# Mutating a two-helix minibinder against a Methylobacterium esterase

The starting design is a 65-residue minibinder with two helices joined by a loop. Helix 1 lies along the target and makes most of the contacts, while helix 2 touches one neighbouring loop. The target is an SGNH hydrolase-type esterase domain-containing protein from Methylobacterium.

Target sequence: MTAGAMPRPIVFIGDSITEAWGYERPALFAEHGFVNRGVGGETSGRIRARFRQDLLAAGARGVHLMCGINDIAENEGPVPLGEVQDNIAAMVSEARGLGLPAWLGSVTPAASIAWNPEISPGPSIAVLNRWLRDFAARSGAGFADYHAALATGTGALRPEYGTDGVHLSGAGYRAIEPVLLAVLRGA

Starting design: LRGAIYALMQLNQRFDHFLKKVFENIDSGEGLEKYRKQAEKFVKLFEKLSEKFKKELEEFIKENQ

In silico complex, binder last:
């Protein structure tokens, strides 16, 4: 029980892909003192609504943010990508206002959405990820390109890295961890 | 197995959103026809994802015995 001696955490905020990371790779989170605040199914708007409180309650020294797939999947109905972009920008601005570095994870690959098969997510993922890269550069946030580490040549999630075509396997998480750690060291 | 669970939970979230829209429009009288086809799609999708979950749960149980 040495939690009181641990440095202040980098807080991981996001959806099910962030939430499951802690379950699939608990040693990574323990080793680095990362705090997981992923909540399955959440859209960028839901994540934005709790963003400040989660950072303050955890005593964050930085934030890793990854979201957008649930907006694209329409878990709460259609959302224009511009609204997703605005929510992410607002969260990065909030982190800056708190004096916290922010790292943005790209939306991971998906060719289909198992719980909404009428969505073809690839084009929206590509648009959002291009914007994320450009926005991270403009805003001074870090950018971890997990999509590049996980995708086939056609932009689908490699089968060995996925479970349902969206959510990652343990091997998928292990594949993106070097990308994460490299970006965190570069900050 | 974890992914199959998340897929069902997120389908449930989509269905909850759909039901809220039906509820909000119940008194309009003119909008309900569009919901019939969508309701049929939810039924088929719940059947498909529940079967996938059941199969993966059975495989997980076997592998851990």
């Amino acid at each position: 029980m040495t939690a009181g001696a641990m440095p202040r955490p980098i807080v991981f905020i996001g959806d099910s892909i962030t939430e499951a990371w802690g379950y699939e790779r608990p040693a990574l989170f323990a080793e680095h003192g990362f705090v997981n605040r992923g909540v399955g199914g959440e859209t960028s708007g839901r994540i934005r609504a709790r963003f400040r409180q989660d950072l303050l309650a955890a005593g964050a020294r930085g934030v890793h943010l990854m979201c957008g797939i649930n907006d694209i999947a329409e878990n709460e109905g259609p959302v224009p990508l511009g609204e997703v972009q605005d929510n992410i920008a607002a969260m990065v601005s909030e982190a800056r206002g708190l004096g916290l570095p922010a790292w943005l994870g790209s939306v991971t690959p998906a060719a289909s959405i198992a719980w909404n098969p009428e969505i073809s997510p690839g084009p929206s993922i590509a648009v959002l990820n291009r914007w994320l890269r450009d926005f991270a550069a403009r805003s001074g946030a870090g950018f971890a390109d997990y999509h590049a580490a996980l995708a086939t040549g056609t932009g689908a999630l490699r089968p060995e890295y996925g479970t349902d075509g969206v959510h990652l396997s343990g091997a998928g998480y292990r594949a993106i961890e070097p990308v994460l750690l490299a970006v965190l060291r570069g900050a | 197995l974890r992914g199959a669970i998340y897929a069902l939970m997120q389908l449930n979230q989509r269905f909850d959103h759909f039901l809220k829209k039906v509820f909000e429009n119940i008194d309009s009288g003119e909008g309900l026809e569009k919901y019939r086809k969508q309701a049929e799609k939810f039924v088929k999708l719940f059947e498909k994802l529940s079967e996938k979950f059941k199969k993966e749960l059975e495989e997980f149980i076997k592998e851990n015995q």

On helix 1, the binder's R2 forms a salt bridge with target E24, and its Y6 nestles among target S16, E19, A20 and H167. Binder Q10, Q13, R14 and H17 continue the interface across target G41, N75, E76 and W115. From helix 2, binder K41, L45 and L49 meet the target loop running from A114 to E118.

Nothing here is measured: the structures are computed, and every effect on binding reflects how a structure prediction model rates the interface. Each round mutates the parent sequence, the best design so far, and is compared with it.

## Round 1: M9→K

What does lysine do at this helix 1 position?

Prediction: The mutation impairs binding. Binder M9 has no stable contact, and lysine only grazes target E19. Binder Q10 gains a hydrogen bond to the target's G41 backbone, but Q13 loses target N75 and L49 loses target A114, which may explain the decline.

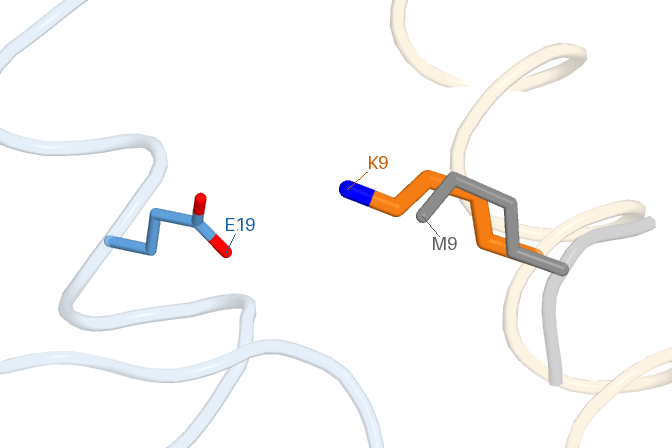
M9→K near target E19, with the old side chain gray, the new one orange and target residues blue. Dashes in these pictures mark polar contacts in a single prediction; some don't hold up in repeat predictions, and the text doesn't count them.

## Round 2: Q13→E and L49→Q

How does one mutation on each helix fare?

Prediction: The modelled interface deteriorates sharply. Binder Q13 gives up its packing and hydrogen bonds with target G41 and N75, and the glutamate pairs with target R46 instead. Binder position 49 trades packing against target A114 and W115 for a hydrogen bond to the A114 backbone. The new polar contacts apparently fail to compensate, though neither mutation can be blamed alone.

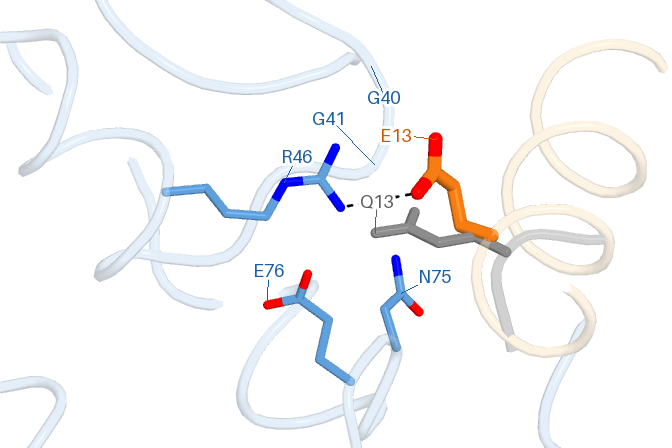
Q13→E with target G40, G41, R46, N75 and E76.

## Round 3: K41→N

What happens with asparagine at this helix 2 position?

Prediction: The variant is far inferior by the score. Binder K41 lies against target E118 and forms a salt bridge with it. Asparagine is shorter and uncharged, a plausible handicap, but the model cannot place this variant reliably.

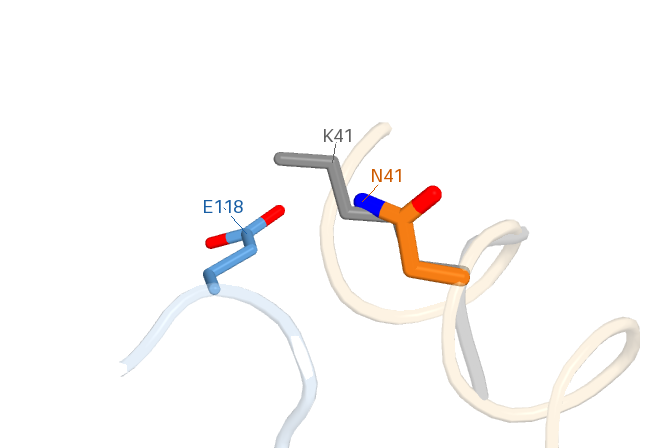
K41→N overlaid on the parent's pose, beside target E118.

## Round 4: K41→Y

And tyrosine in the same place?

Prediction: Binding is strongly impaired, again with no dependable pose. Tyrosine is large but cannot form a salt bridge with target E118, which suggests that charge matters more than bulk here.

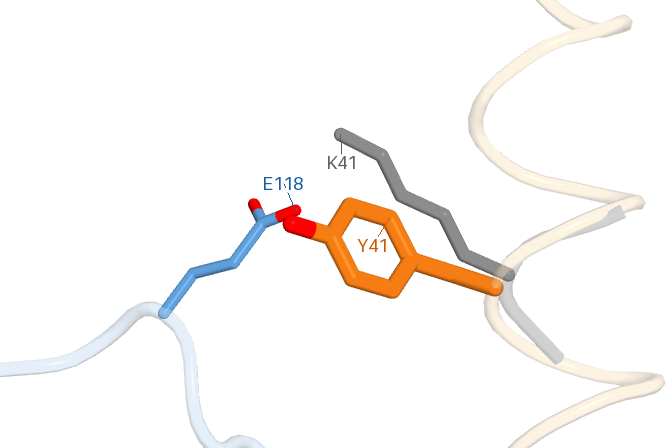
K41→Y overlaid on the parent's pose, beside target E118.

## Round 5: G3→A

What does a methyl group do near the start of helix 1?

Prediction: The modelled interface improves. Binder G3 only skims target T163, D164 and H167, whereas alanine rests against H167. Binder Y6 also gains target G40, H17 gains target G77, and R14 forms a backbone hydrogen bond with target N75, although L49 loses target A114. Alanine probably fills a small gap while steadying the helix. This variant becomes the parent sequence.

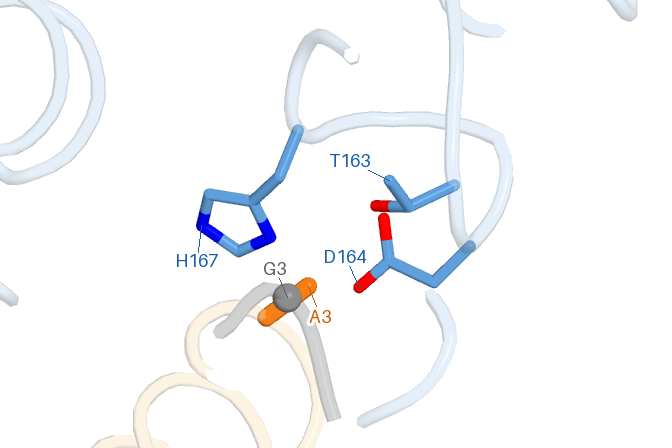
G3→A with target T163, D164 and H167.

## Round 6: E51→K

What follows from reversing a charge on helix 2?

Prediction: Binding is essentially unchanged. Neither side chain holds a contact with the target, and the parent sequence stays.

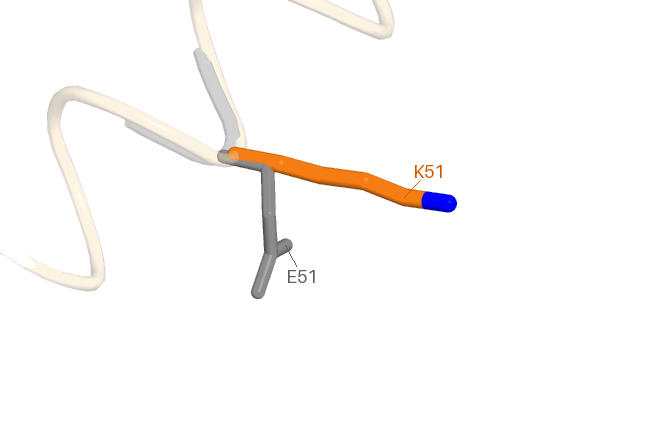
E51→K, with no target residue close enough to draw.

## Round 7: Q10→L and L45→E

How do leucine on helix 1 and glutamate on helix 2 fare together?

Prediction: The pair is far inferior by the score. Binder Q10 hydrogen-bonds to target S16 and lies against G41 and W115, while binder L45 covers target W115 and P117. Leucine cannot make that hydrogen bond, and glutamate suits a nonpolar patch poorly. With no trustworthy pose, either could be responsible.

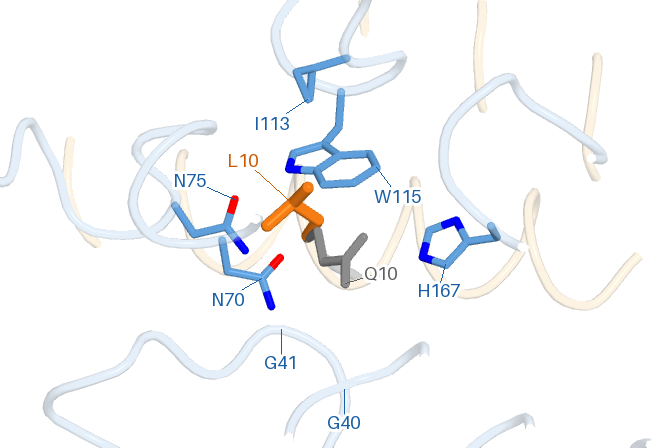
Q10→L overlaid on the parent's pose, among target G40, G41, N75, W115 and H167.

## Round 8: Q10→I

What about isoleucine alone at position 10?

Prediction: The modelled interface deteriorates. Isoleucine touches target G41, N75 and W115 but drops the hydrogen bond to S16. Binder Q13 also loses its hold on target G41 and its hydrogen bond to N75, so the branched side chain may be crowding its neighbour.

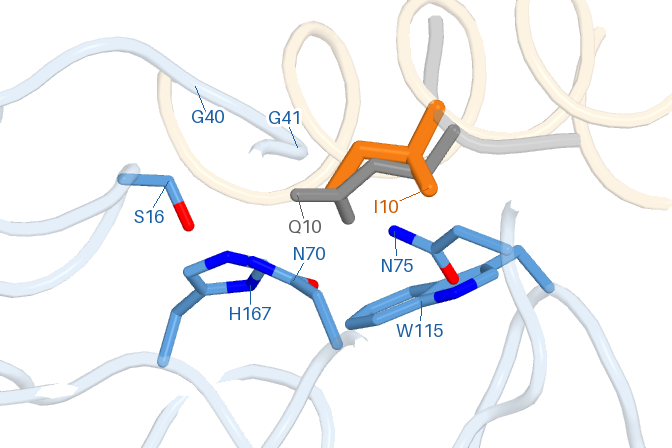
Q10→I among target S16, G41, N75, W115 and H167.

## Round 9: Y6→M and Q10→L

What do two nonpolar replacements on helix 1 do?

Prediction: Together they impair binding severely. Binder Y6 touches target S16, E19, A20, G40 and H167 and hydrogen-bonds to E19, while methionine retains only H167. Leucine keeps only target W115. Binder A3 loses target H167, and Q13 exchanges its usual hydrogen bonds for one to the target's G40 backbone. The losses are broad and cannot be divided between the mutations.

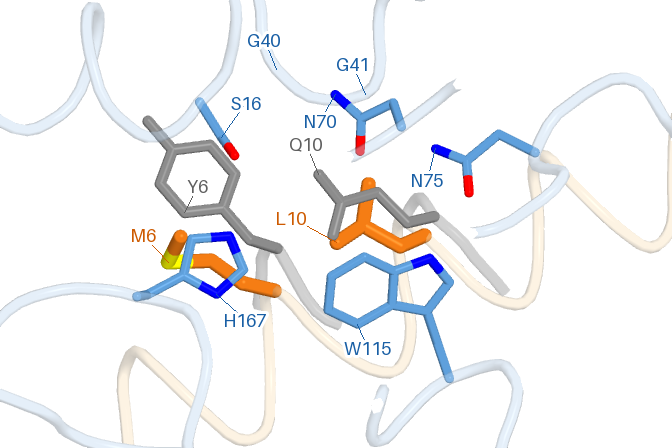
Q10→L and Y6→M, with target S16, G40, G41, W115 and H167.

## Round 10: Q13→N

What comes of shortening this helix 1 side chain by one carbon?

Prediction: The variant is inferior by the score. Glutamine hydrogen-bonds to target N75 and the G41 backbone, but asparagine merely brushes them, probably for lack of reach. Binder R14 also loses its backbone hydrogen bond to target N75.

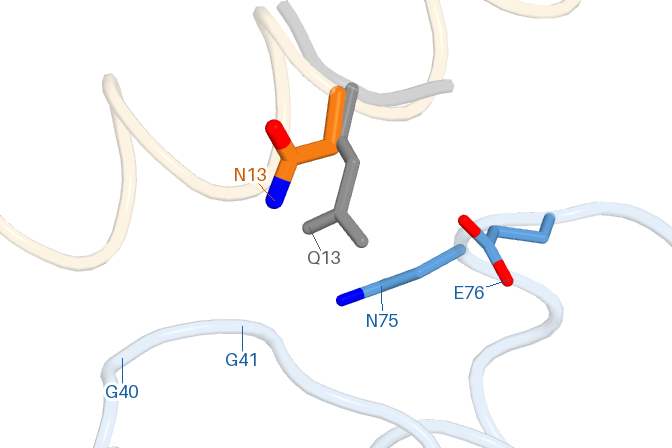
Q13→N with target G40, G41, N75 and E76.

## Round 11: Q10→G and H17→Y

How do glycine and tyrosine fare together on helix 1?

Prediction: This variant is superior by the score. Tyrosine gives up histidine's hydrogen bond to the target's E76 backbone but extends the packing from E76 and G77 to P78. Glycine sheds the bond to target S16 and only skims N75 and W115, while binder M9 now meets target G40.

Aromatic rings sit well against proline, and glycine may relieve crowding, but neither effect is isolated. Both mutations join the parent sequence.

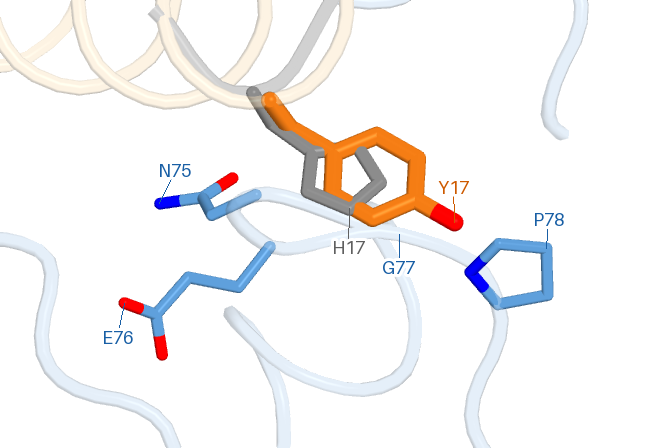
H17→Y with target N75, E76, G77 and P78.

## Round 12: E30→K and E56→D

What do mutations in the loop and late in helix 2 bring?

Prediction: The modelled interface holds steady. Neither binder position engages the target before or after, and neither mutation is kept.

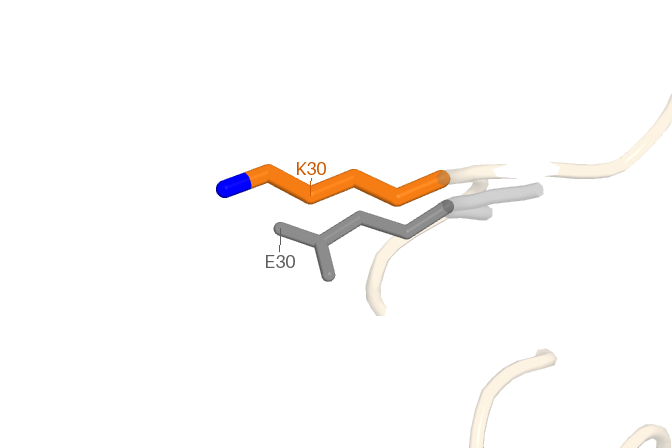
E30→K, with no target residue close enough to draw.

## Round 13: R14→K

What happens when one positive residue replaces another on helix 1?

Prediction: Binding is greatly impaired. Lysine keeps contact with target N75 and N116 and adds E74. However, it loses arginine's packing on target W115 and its hydrogen bonds to N116 and the W115 backbone. Arginine's flat guanidinium group, with several hydrogen-bond donors, seems to matter beyond its charge.

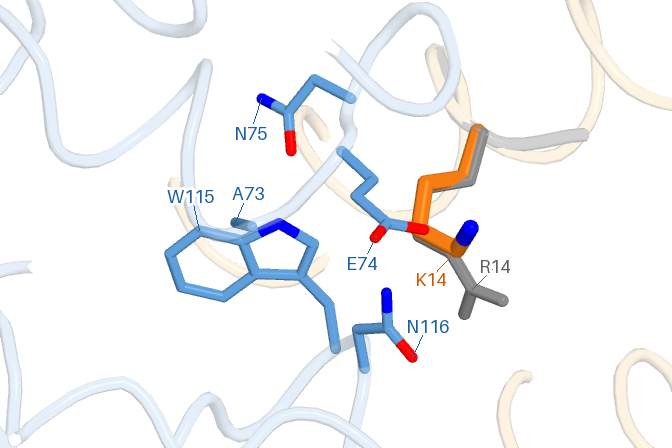
R14→K with target A73, E74, N75, W115 and N116.

## Round 14: M9→K

How does this mutation behave in the current parent sequence?

Prediction: The two designs are about level by the score. Lysine touches target G40, as methionine now does, and adds a hydrogen bond to its backbone without evident benefit. The contrast with round 1 suggests that the effect depends on the surrounding sequence. M9 stays.

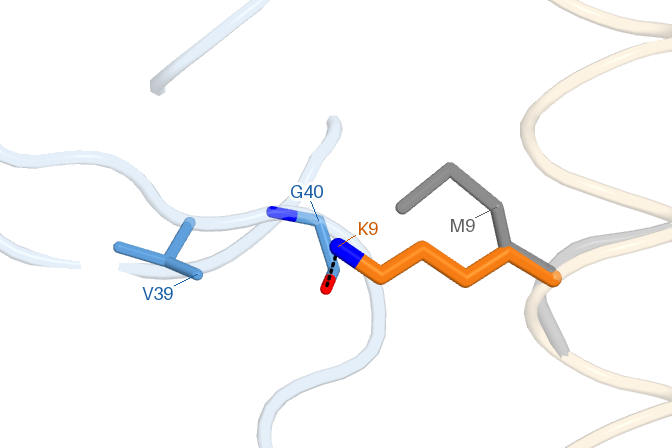
M9→K with target V39 and G40.

## Round 15: M9→K and G31→N

What if a loop mutation accompanies that lysine?

Prediction: Binding remains much the same. Lysine again touches and hydrogen-bonds to target G40, and binder position 31 stays clear of the target. Binder R2 loses contact with target A20 at no apparent cost. The parent sequence stands.

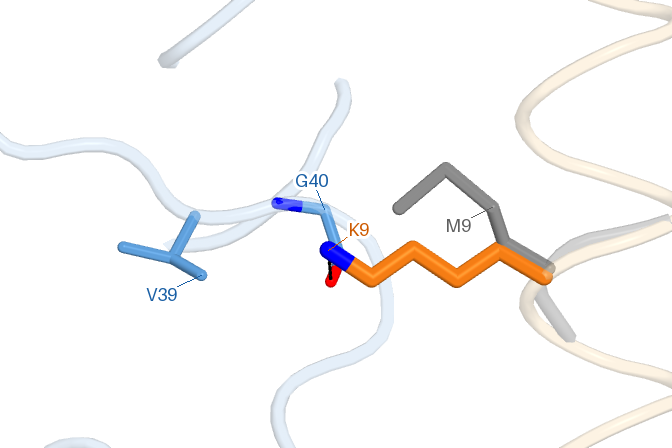
M9→K beside target V39 and G40.

## Round 16: Q13→H and K41→L

How do histidine on helix 1 and leucine on helix 2 fare?

Prediction: The modelled interface deteriorates. Histidine still lies against target G41 and N75 but makes neither of glutamine's hydrogen bonds. Leucine only grazes target E118, without a salt bridge. Either loss could contribute, and the contacts do not explain why the decline is milder than with the earlier K41 mutations.

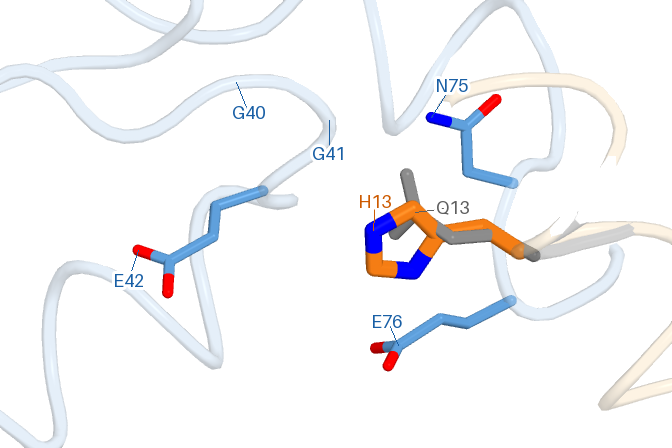
Q13→H with target G40, G41, E42, N75 and E76.

## Round 17: A7→R and L49→D

What does adding a charge to each helix do?

Prediction: The variant is far inferior by the score and has no reliable pose. Binder A7 sits just off target W115 and D164, where arginine may not fit. Binder L49 rests on target W115, a poor partner for aspartate. The two effects cannot be separated.

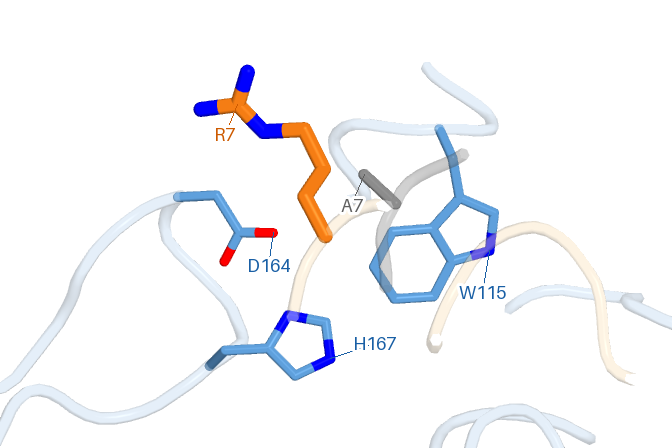
A7→R overlaid on the parent's pose, with target W115, D164 and H167.

## The final design

The best design comes from round 11 and carries G3→A, Q10→G and H17→Y. It is far superior to the start by the score, and its interface is modelled with confidence.

Final sequence: LRAAIYALMGLNQRFDYFLKKVFENIDSGEGLEKYRKQAEKFVKLFEKLSEKFKKELEEFIKENQ

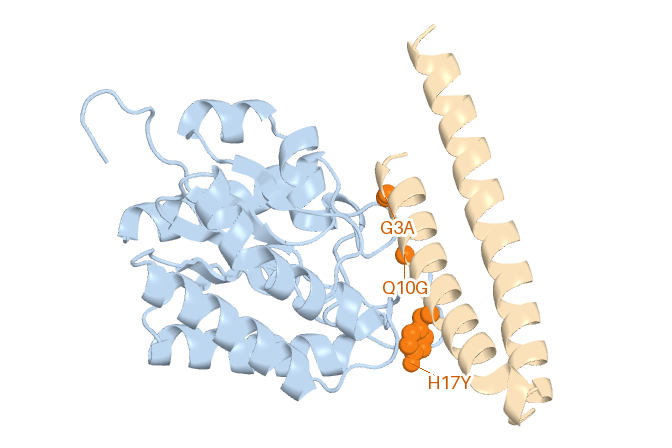
The final complex, with the target pale blue, the binder pale orange and the side chains that differ from the start as orange spheres.

## What this target wants

On binder helix 1, the predictions favor glutamine at 13, long enough to hydrogen-bond to target G41 and N75, and arginine at 14, against target W115 and N116. Even the conservative replacements, asparagine and lysine, fare worse. Alanine is favored at 3, beside target H167. Glycine at 10 and tyrosine at 17, which reaches target P78, are supported only as a pair. Binder Y6 makes extensive contacts around target E19 but is never mutated alone, and R2, paired with target E24, is untested.

On helix 2, the predictions favor lysine at 41, opposite target E118. They also lean toward leucines at 45 and 49 over target W115, though that evidence comes from double mutants.

The predictions argue against branched nonpolar residues at binder position 10 and uncharged ones at 41, and more tentatively against arginine at 7 or polar residues at 45 and 49. The mutations tried at 9, 30, 31, 51 and 56 offer no predicted gain.